Researcher: The target is a methyltransferase from Synergistales, possibly a single domain of it: MKDVRPTTSIVIEAIFNILGPLSNVAFLDLFAGTGRVALEAWSRGARPVVAVELLRRRCEAVKRAGVKPEEGLVLLFMDVRRAIRWLDKRGYSFNVIFADPPYDSSWATETLELLTSKRGLVRPGGVIMLERSSREIVNGIPKCLQLVDERRYGDTVLSTFRFAEGD

The starting minibinder is: MIEMTFNEWIESLERRIEENPDDEELREDLRRVIRMLRNVRKYMKPGDKVSVFSEDGTLVAIIEKGEGKDKVTVYIPL

Folding the sequences together gives this model.
Amino acid sequence: MKDVRPTTSIVIEAIFNILGPLSNVAFLDLFAGTGRVALEAWSRGARPVVAVELLRRRCEAVKRAGVKPEEGLVLLFMDVRRAIRWLDKRGYSFNVIFADPPYDSSWATETLELLTSKRGLVRPGGVIMLERSSREIVNGIPKCLQLVDERRYGDTVLSTFRFAEGD
Amino acid sequence: MIEMTFNEWIESLERRIEENPDDEELREDLRRVIRMLRNVRKYMKPGDKVSVFSEDGTLVAIIEKGEGKDKVTVYIPL
Repeated sequence: MKDVRPTTSIVIEAIFNILGPLSNVAFLDLFAGTGRVALEAWSRGARPVVAVELLRRRCEAVKRAGVKPEEGLVLLFMDVRRAIRWLDKRGYSFNVIFADPPYDSSWATETLELLTSKRGLVRPGGVIMLERSSREIVNGIPKCLQLVDERRYGDTVLSTFRFAEGD
Repeated sequence: MIEMTFNEWIESLERRIEENPDDEELREDLRRVIRMLRNVRKYMKPGDKVSVFSEDGTLVAIIEKGEGKDKVTVYIPL
């Protein structure tokens, strides 16, 4: 797994101050790491909460066809592209999506494109929060996303995009 | 489903690390899984359920927090 900087307490506070109350808010954390952001959202009442974390190798667990999990916390140990497809196929949609991709990677732009390419994954009026390095340039923001807030915490920038329904 | 305690499940993952000394990617993956699972345990309240899925979308485990202090149970599909 690539080195991922943990989200700091200051940034975590900022995320949830921006978001406000989370009771029954569907929350997706795409690069969950140790799960701090997803777990904080869960503790604040978000339901469902889905946390995605890439593993380099599959565990040798017994395979079984799954039933849709309950509305609690769901851990997906899979590649983000596969996770987004999996969630889309099962009819998940989210009010809030948080992404903290590896710094200095192409994932910041690709994540925004992947999330908006699936009809219904982001609910109307939903937001995507992107954590990135202050030295990173994010190009090619999809037209259905509008940057509505951006805050800097040292070398970290937290950008908030609102999903703009153009249909 | 196979039933075990949360600690038993963690120990089984730790044994897999010990059993695979030459597979650095697997070892790192398992450590990250263990770290996340321990964080999840800290947040669980009685009645909470957590579903865990593998790379191919297969259900690996359901974790449930019972009423007792150390009542965290893991159910693994057969």

Modeller: All the structures and outcomes here are computed predictions, judged at the binding interface, and none is a measurement.

Researcher: What does Arg16Ala + Val60Asp do to the binder? Arg16, in the first helix, only grazes the target's Glu60, and Val60, in the third strand, has no lasting target contact.

Modeller: Predicted affinity falls sharply. Neither new residue keeps hold of the target, so the contacts don't explain it. A charge replacing a hydrophobic strand residue might disturb the binder's own fold. The starting sequence remains the working design.

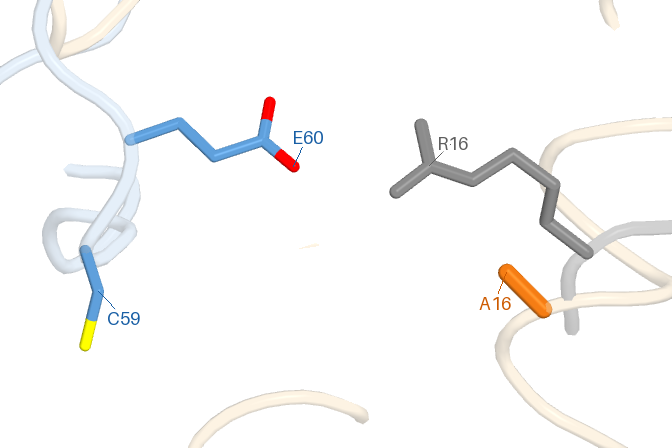
Arg16Ala near the target's Cys59 and Glu60, with the old side chain gray, the new one orange and target residues blue. Dashes in these pictures mark polar contacts in a single prediction; some don't hold up in repeat predictions, and the text doesn't count them.

Researcher: And Met36Thr? This second-helix methionine lies against the target's Ala32, Thr34, Glu53, Leu75 and Phe77.

Modeller: It lowers predicted affinity. Threonine hydrogen-bonds to the backbone of the target's Gly33 but no longer reaches Ala32 or Glu53. A short polar side chain probably fills this site less well.

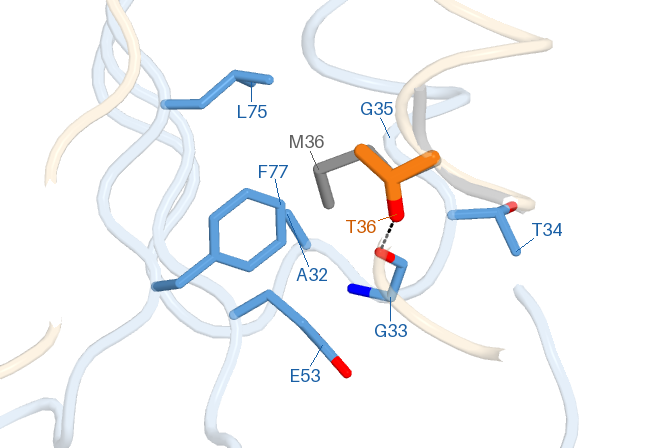
Met36Thr with the target's Ala32, Gly33, Thr34, Glu53, Leu75 and Phe77.

Researcher: Take Arg32Glu + Val40Leu, in the same helix. Arg32 brushes the target's Glu53, while Val40 nestles among its Leu39, Leu73 and Leu75.

Modeller: Predicted affinity falls. Glu32 puts a negative charge beside the target's Glu53, and Leu40, although larger, keeps only Leu39. Either repulsion or poorer fit could be responsible.

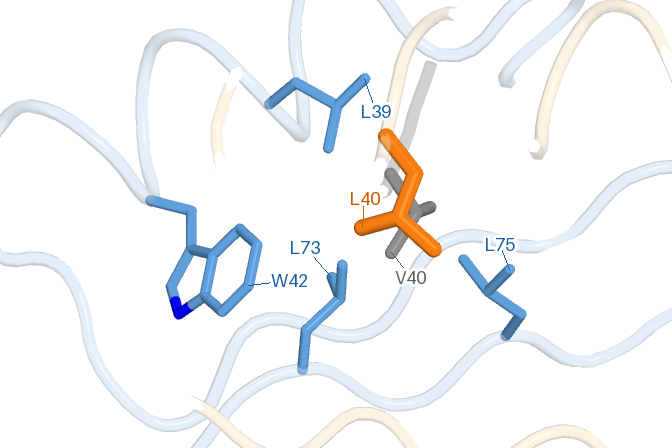
Val40Leu with the target's Leu39, Trp42, Leu73 and Leu75.

Researcher: What about Val33Ile? That second-helix valine rests on the target's Leu55 and Phe77.

Modeller: Predicted affinity rises, and this variant becomes the working design. Isoleucine keeps the same partners, and its extra carbon probably fills the hydrophobic space more snugly. Elsewhere, the binder's Asp56 picks up the target's Cys59, while its Glu55 lets go of Arg58.

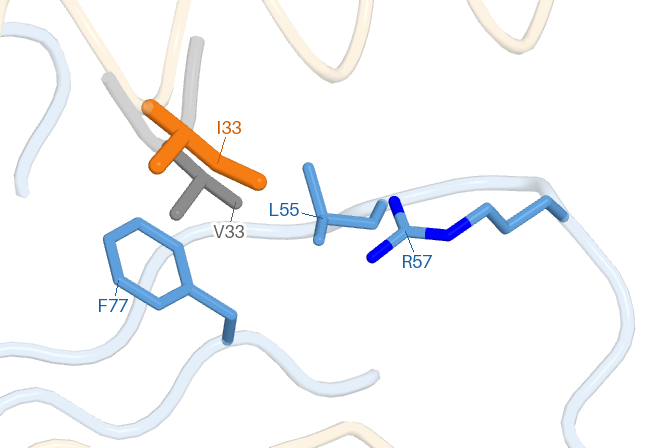
Val33Ile with the target's Leu55, Arg57 and Phe77.

Researcher: How does Asn39Gly + Glu55Ala fare? Asn39, in the second helix, hydrogen-bonds to the backbone of the target's Thr34. Glu55, in the loop after the second strand, forms a salt bridge with the target's Arg82 and a hydrogen bond to its Asp79 backbone.

Modeller: There is a fall in predicted affinity. Those side-chain bonds all disappear, although Ala55 keeps its backbone bonds to the target's Phe77 and Arg82. The lost polar links are a plausible cause, and glycine may also loosen the helix.

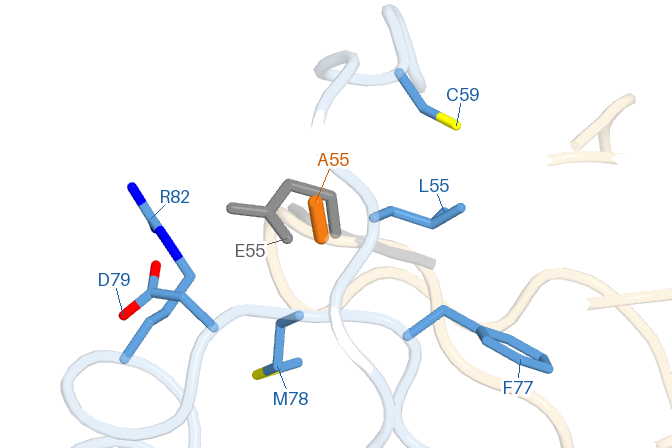
Glu55Ala with the target's Cys59, Phe77, Met78, Asp79 and Arg82.

Researcher: Now Ser51Ala + Phe53Ile. Both sit in the second strand, whose backbone pairs with the target's Leu73, Leu75 and Phe77. Ser51 also touches the target's Glu70, and Phe53 covers its Val74, Leu76 and Trp86.

Modeller: Predicted affinity drops. The strand pairing survives, but Ile53 keeps only Leu76 of that patch, and the binder's Val52 slips off the target's Leu75. Losing the ring may be the cost, though the serine change could contribute.

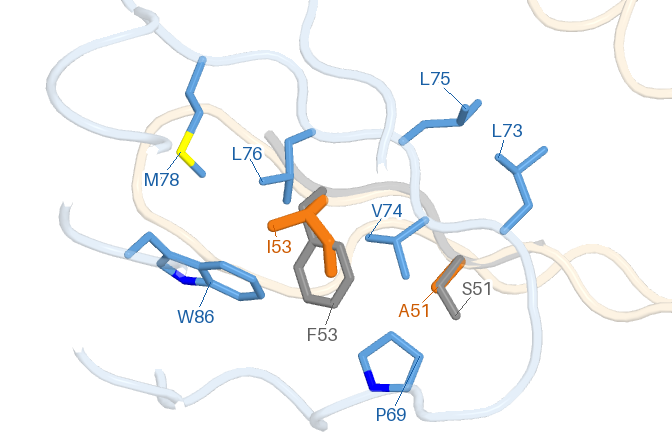
Ser51Ala + Phe53Ile with the target's Pro69, Leu73, Val74, Leu75, Leu76 and Trp86.

Researcher: What comes of Arg35Lys + Leu78Asn? Arg35, in the second helix, leans on the target's Thr34. Leu78 ends the binder and makes no regular target contact.

Modeller: This pair raises predicted affinity, so both changes join Ile33 in the working design. Lys35 still meets Thr34, and Asn78 stays clear of the target. The binder's Arg32 gains a hydrogen bond to the target's Leu54 backbone, but that also appears in the previous two variants, so the contacts offer no clear explanation.

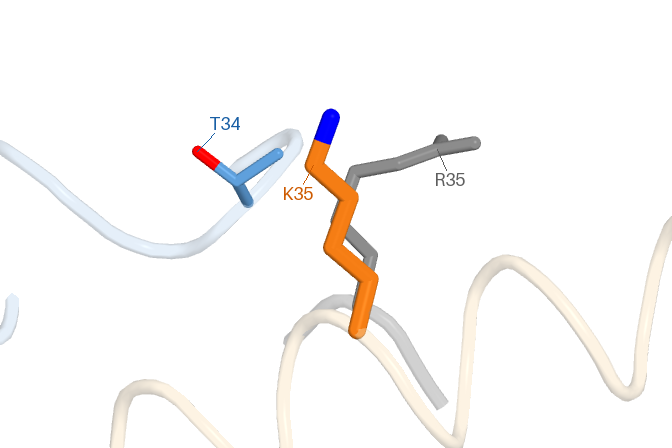
Arg35Lys beside the target's Thr34.

Researcher: And Phe53Val alone? The ring now touches the target's Glu70, Val74, Leu76, Trp86 and Arg90.

Modeller: Predicted affinity falls. Valine preserves the backbone pairing and touches Leu76 and Trp86, but loses the others. Although valine generally suits strands, it seems too small for this broad surface.

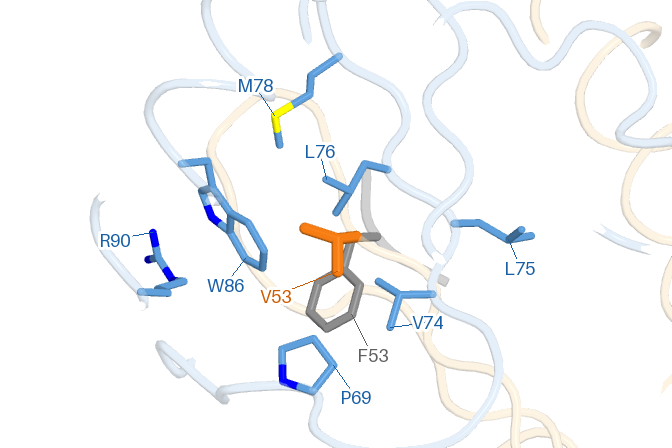
Phe53Val with the target's Val74, Leu76, Trp86 and Arg90.

Researcher: Consider Asp48Ser + Thr58Leu. Asp48 starts the second strand against the target's Trp42, and Thr58, in the following loop, touches its Lys63.

Modeller: The fall in predicted affinity is large. Ser48 stays by Trp42, while Leu58 shifts to the target's Val62 and Arg64. Farther away, the binder's Met36 loses the target's Glu53, and its Val40 loses Leu75. That suggests a wider shift in fit, which can't be pinned on either change.

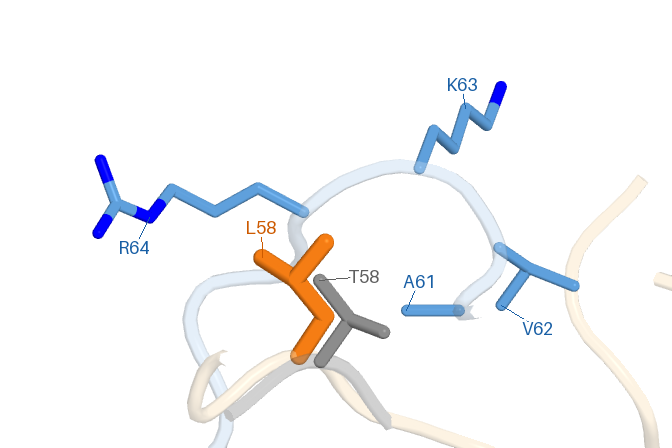
Thr58Leu with the target's Ala61, Val62, Lys63 and Arg64.

Researcher: What happens with Phe53Tyr, at the ring lying across the target's Val74, Leu76 and Trp86?

Modeller: Predicted affinity holds about level, and the working design keeps phenylalanine. Tyrosine retains those contacts and hydrogen-bonds to the target's Glu70, but loses Arg90. The shared ring probably does the work, with the new bond perhaps only replacing bonds to water.

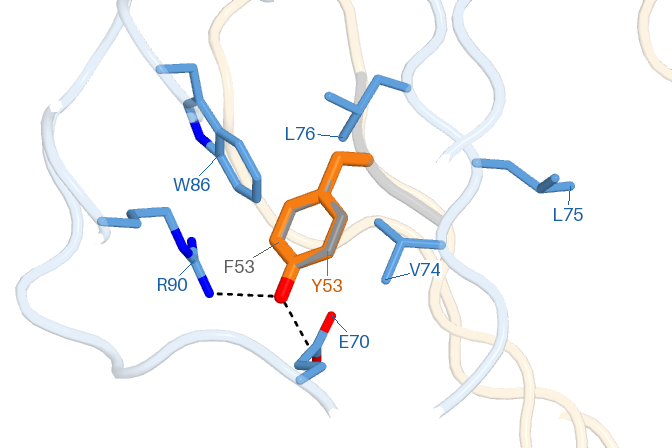
Phe53Tyr with the target's Glu70, Val74, Leu76, Trp86 and Arg90.

Researcher: How about Lys49Leu + Asp56Leu? Lys49, in the second strand, skims the target's Gly72 and Leu73. Asp56, in the loop, shares a backbone hydrogen bond with the target's Lys63.

Modeller: Predicted affinity falls steeply. Leu49 makes only glancing contacts, and Leu56 meets the target's Cys59 and Val62 without the backbone bond. Aspartate often stabilizes turns, so the loop's shape may suffer, though the lysine's loss could matter too.

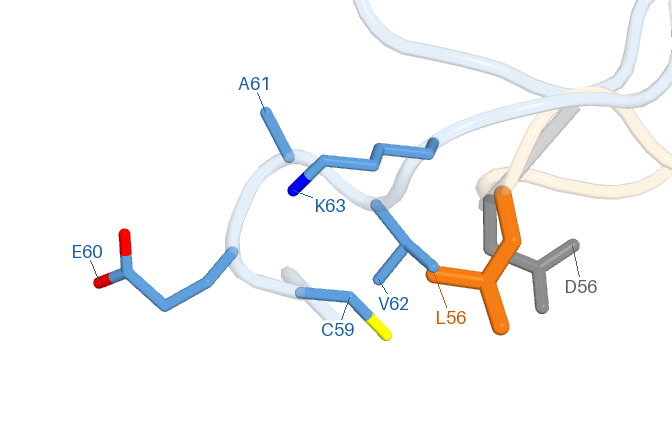
Asp56Leu with the target's Cys59, Val62 and Lys63.

Researcher: Then Leu37Ile + Val52Glu? Leu37, in the second helix, is just within reach of the target's Leu75. Val52, in the second strand, sits against Leu75 and Phe77.

Modeller: Predicted affinity drops a long way. The complex has no reliable predicted arrangement, so new contacts can't be read. Burying a charge against those hydrophobic residues is a likely problem, but this variant doesn't isolate it.

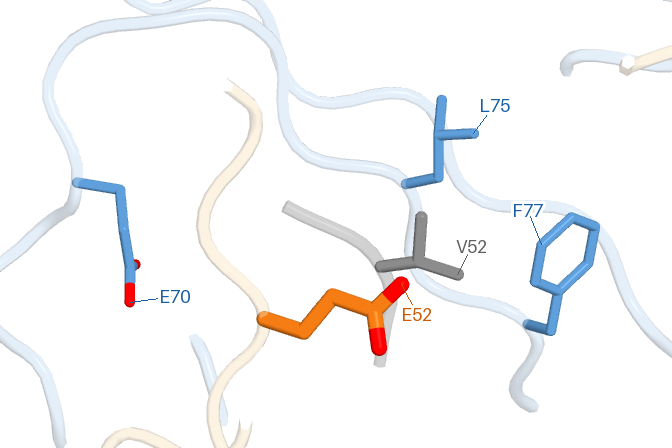
Val52Glu, laid onto the working design's pose, with the target's Glu70, Leu75 and Phe77.

Researcher: What of Ile33Met + Glu55Trp? Ile33 touches the target's Leu55 and Phe77, and Glu55 bonds to its Asp79 and Arg82.

Modeller: Together they lower predicted affinity. Met33 keeps Phe77 but loses Leu55. Trp55 rests against the target's Met78, without the salt bridge or the Asp79 bond. Extra bulk apparently doesn't make up for these losses, whichever matters more.

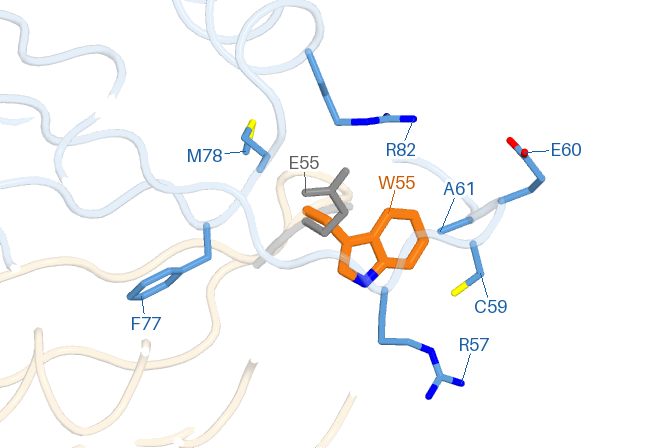
Glu55Trp with the target's Cys59, Phe77, Met78 and Arg82.

Researcher: And Lys49Trp + Phe53Met? The lysine lightly touches the target's Gly72 and Leu73, while the ring spans the patch around its Val74 and Trp86.

Modeller: Predicted affinity falls heavily. Trp49 finds no firm contact, and Met53 loses the target's Glu70, Val74 and Arg90. The binder's Gly57 also loses its backbone bond to Trp86. Both variants replacing Lys49 fare very poorly, but each carries another change, so its role is uncertain.

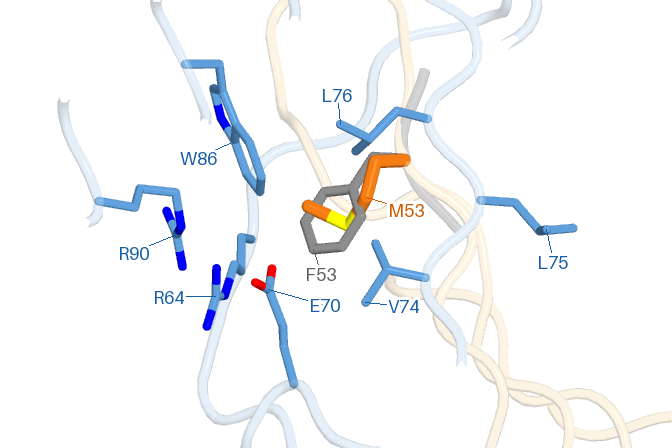
Phe53Met with the target's Glu70, Val74, Leu76, Trp86 and Arg90.

Researcher: Take Met36Lys + Val50Phe. Met36 contacts the target's Thr34, Glu53, Leu75 and Phe77, and Val50, in the second strand, fits against its Trp42, Leu73 and Leu75.

Modeller: Predicted affinity plunges, and the binder's placement becomes too uncertain to assign contacts. Lysine could bring a charge against hydrophobic residues, phenylalanine could crowd a valine-sized space, or both.

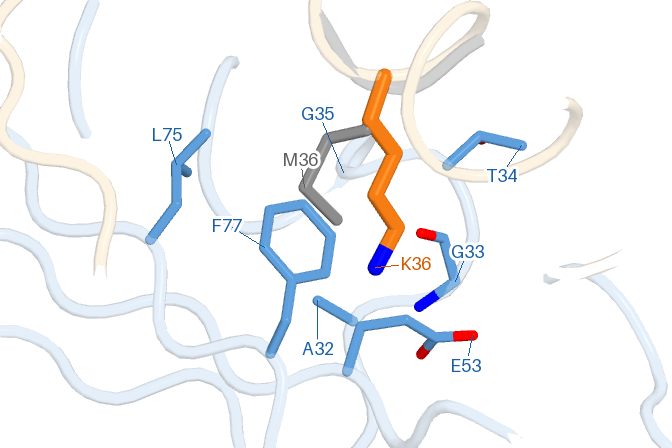
Met36Lys, laid onto the working design's pose, with the target's Thr34, Glu53, Leu75 and Phe77.

Researcher: What does Glu55Arg do by itself, where the glutamate pairs with the target's Arg82?

Modeller: Predicted affinity declines. Arginine reaches the target's Arg58 and the backbone of its Leu55, but gives up the salt bridge and the Asp79 bond. Alanine and tryptophan lose those too, which suggests that this site prefers an acidic side chain.

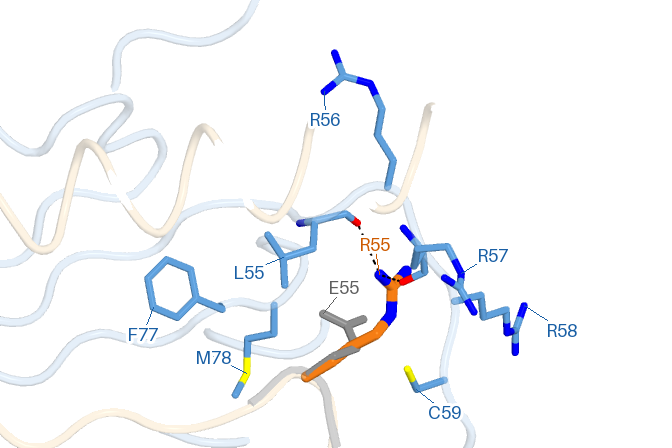
Glu55Arg with the target's Leu55, Arg58, Cys59, Phe77 and Met78.

Researcher: And Met36Thr in the present working design, where methionine touches the target's Thr34, Glu53, Leu75 and Phe77?

Modeller: Again, predicted affinity falls. This time threonine hydrogen-bonds to Glu53 and loses Leu75. In neither background does a new hydrogen bond appear to compensate for methionine's reach.

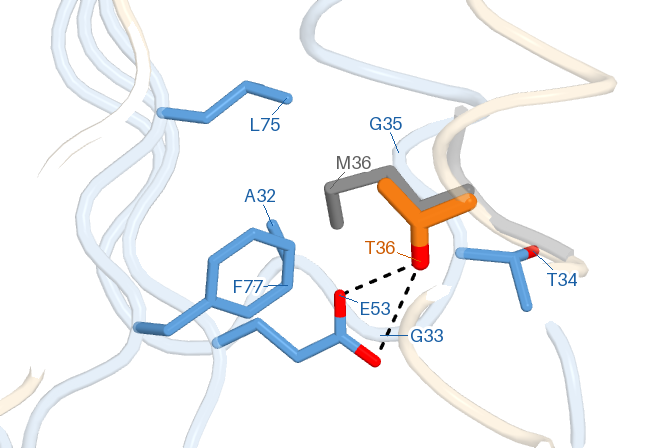
Met36Thr with the target's Thr34, Glu53, Leu75 and Phe77.

Researcher: How does Phe53His fare, at the ring covering the target's Glu70, Val74, Leu76, Trp86 and Arg90?

Modeller: It brings predicted affinity down. Histidine keeps the backbone pairing, Leu76 and Trp86, but misses the rest, much as valine does. Its ring is probably too small and polar to substitute.

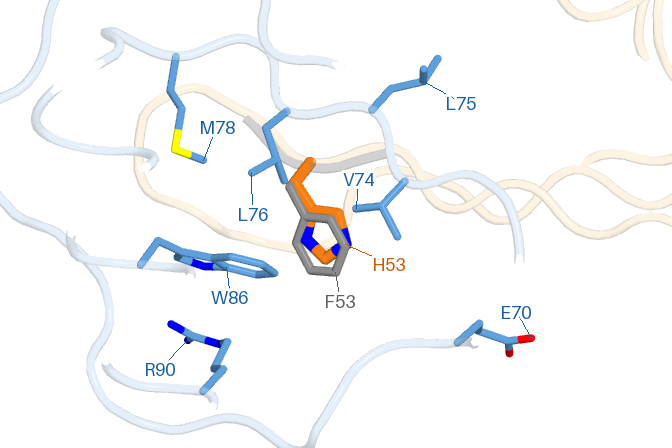
Phe53His with the target's Glu70, Val74, Leu76, Trp86 and Arg90.

Researcher: Which design is best overall?

Modeller: The one carrying Val33Ile + Arg35Lys + Leu78Asn. Its predicted affinity is far above the start's, and its interface is modelled with confidence. The sequence is: MIEMTFNEWIESLERRIEENPDDEELREDLRRIIKMLRNVRKYMKPGDKVSVFSEDGTLVAIIEKGEGKDKVTVYIPN

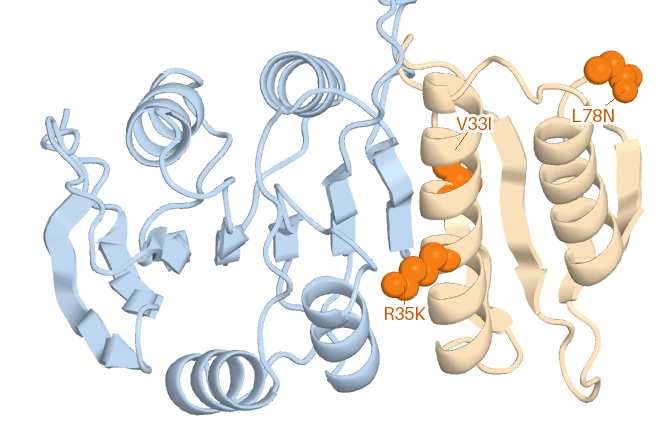
The whole final complex, with the target pale blue, the binder pale orange and the side chains that differ from the start as orange spheres.

Researcher: So what does this target want from a binder?

Modeller: The predictions favor a strand that pairs with the target's backbone from Leu73 to Phe77, beside a helix covering the neighboring hydrophobic surface. On the binder's helix, they favor isoleucine over valine at 33 and a long nonpolar methionine at 36. On its strand, position 53 does best with phenylalanine or tyrosine across the target's Val74, Leu76 and Trp86. The binder's valines at 40, 50 and 52 complete the hydrophobic contact, though their replacements all come paired with other changes.

Around that core, the predictions favor glutamate at binder position 55, facing the target's Arg82. The binder's Arg32 pairs with the target's Glu53, and its Asp23 and Glu28 with Arg57 and Arg56. Lys35 and Asn78 are favored as a pair, for unclear reasons.

The predictions argue against shortening the binder's residue 36, shrinking its ring at 53 or removing its acid at 55. More tentatively, they disfavor charges in the hydrophobic core, an acid facing the target's Glu53, and leucines in the binder's loop at 56 and 58.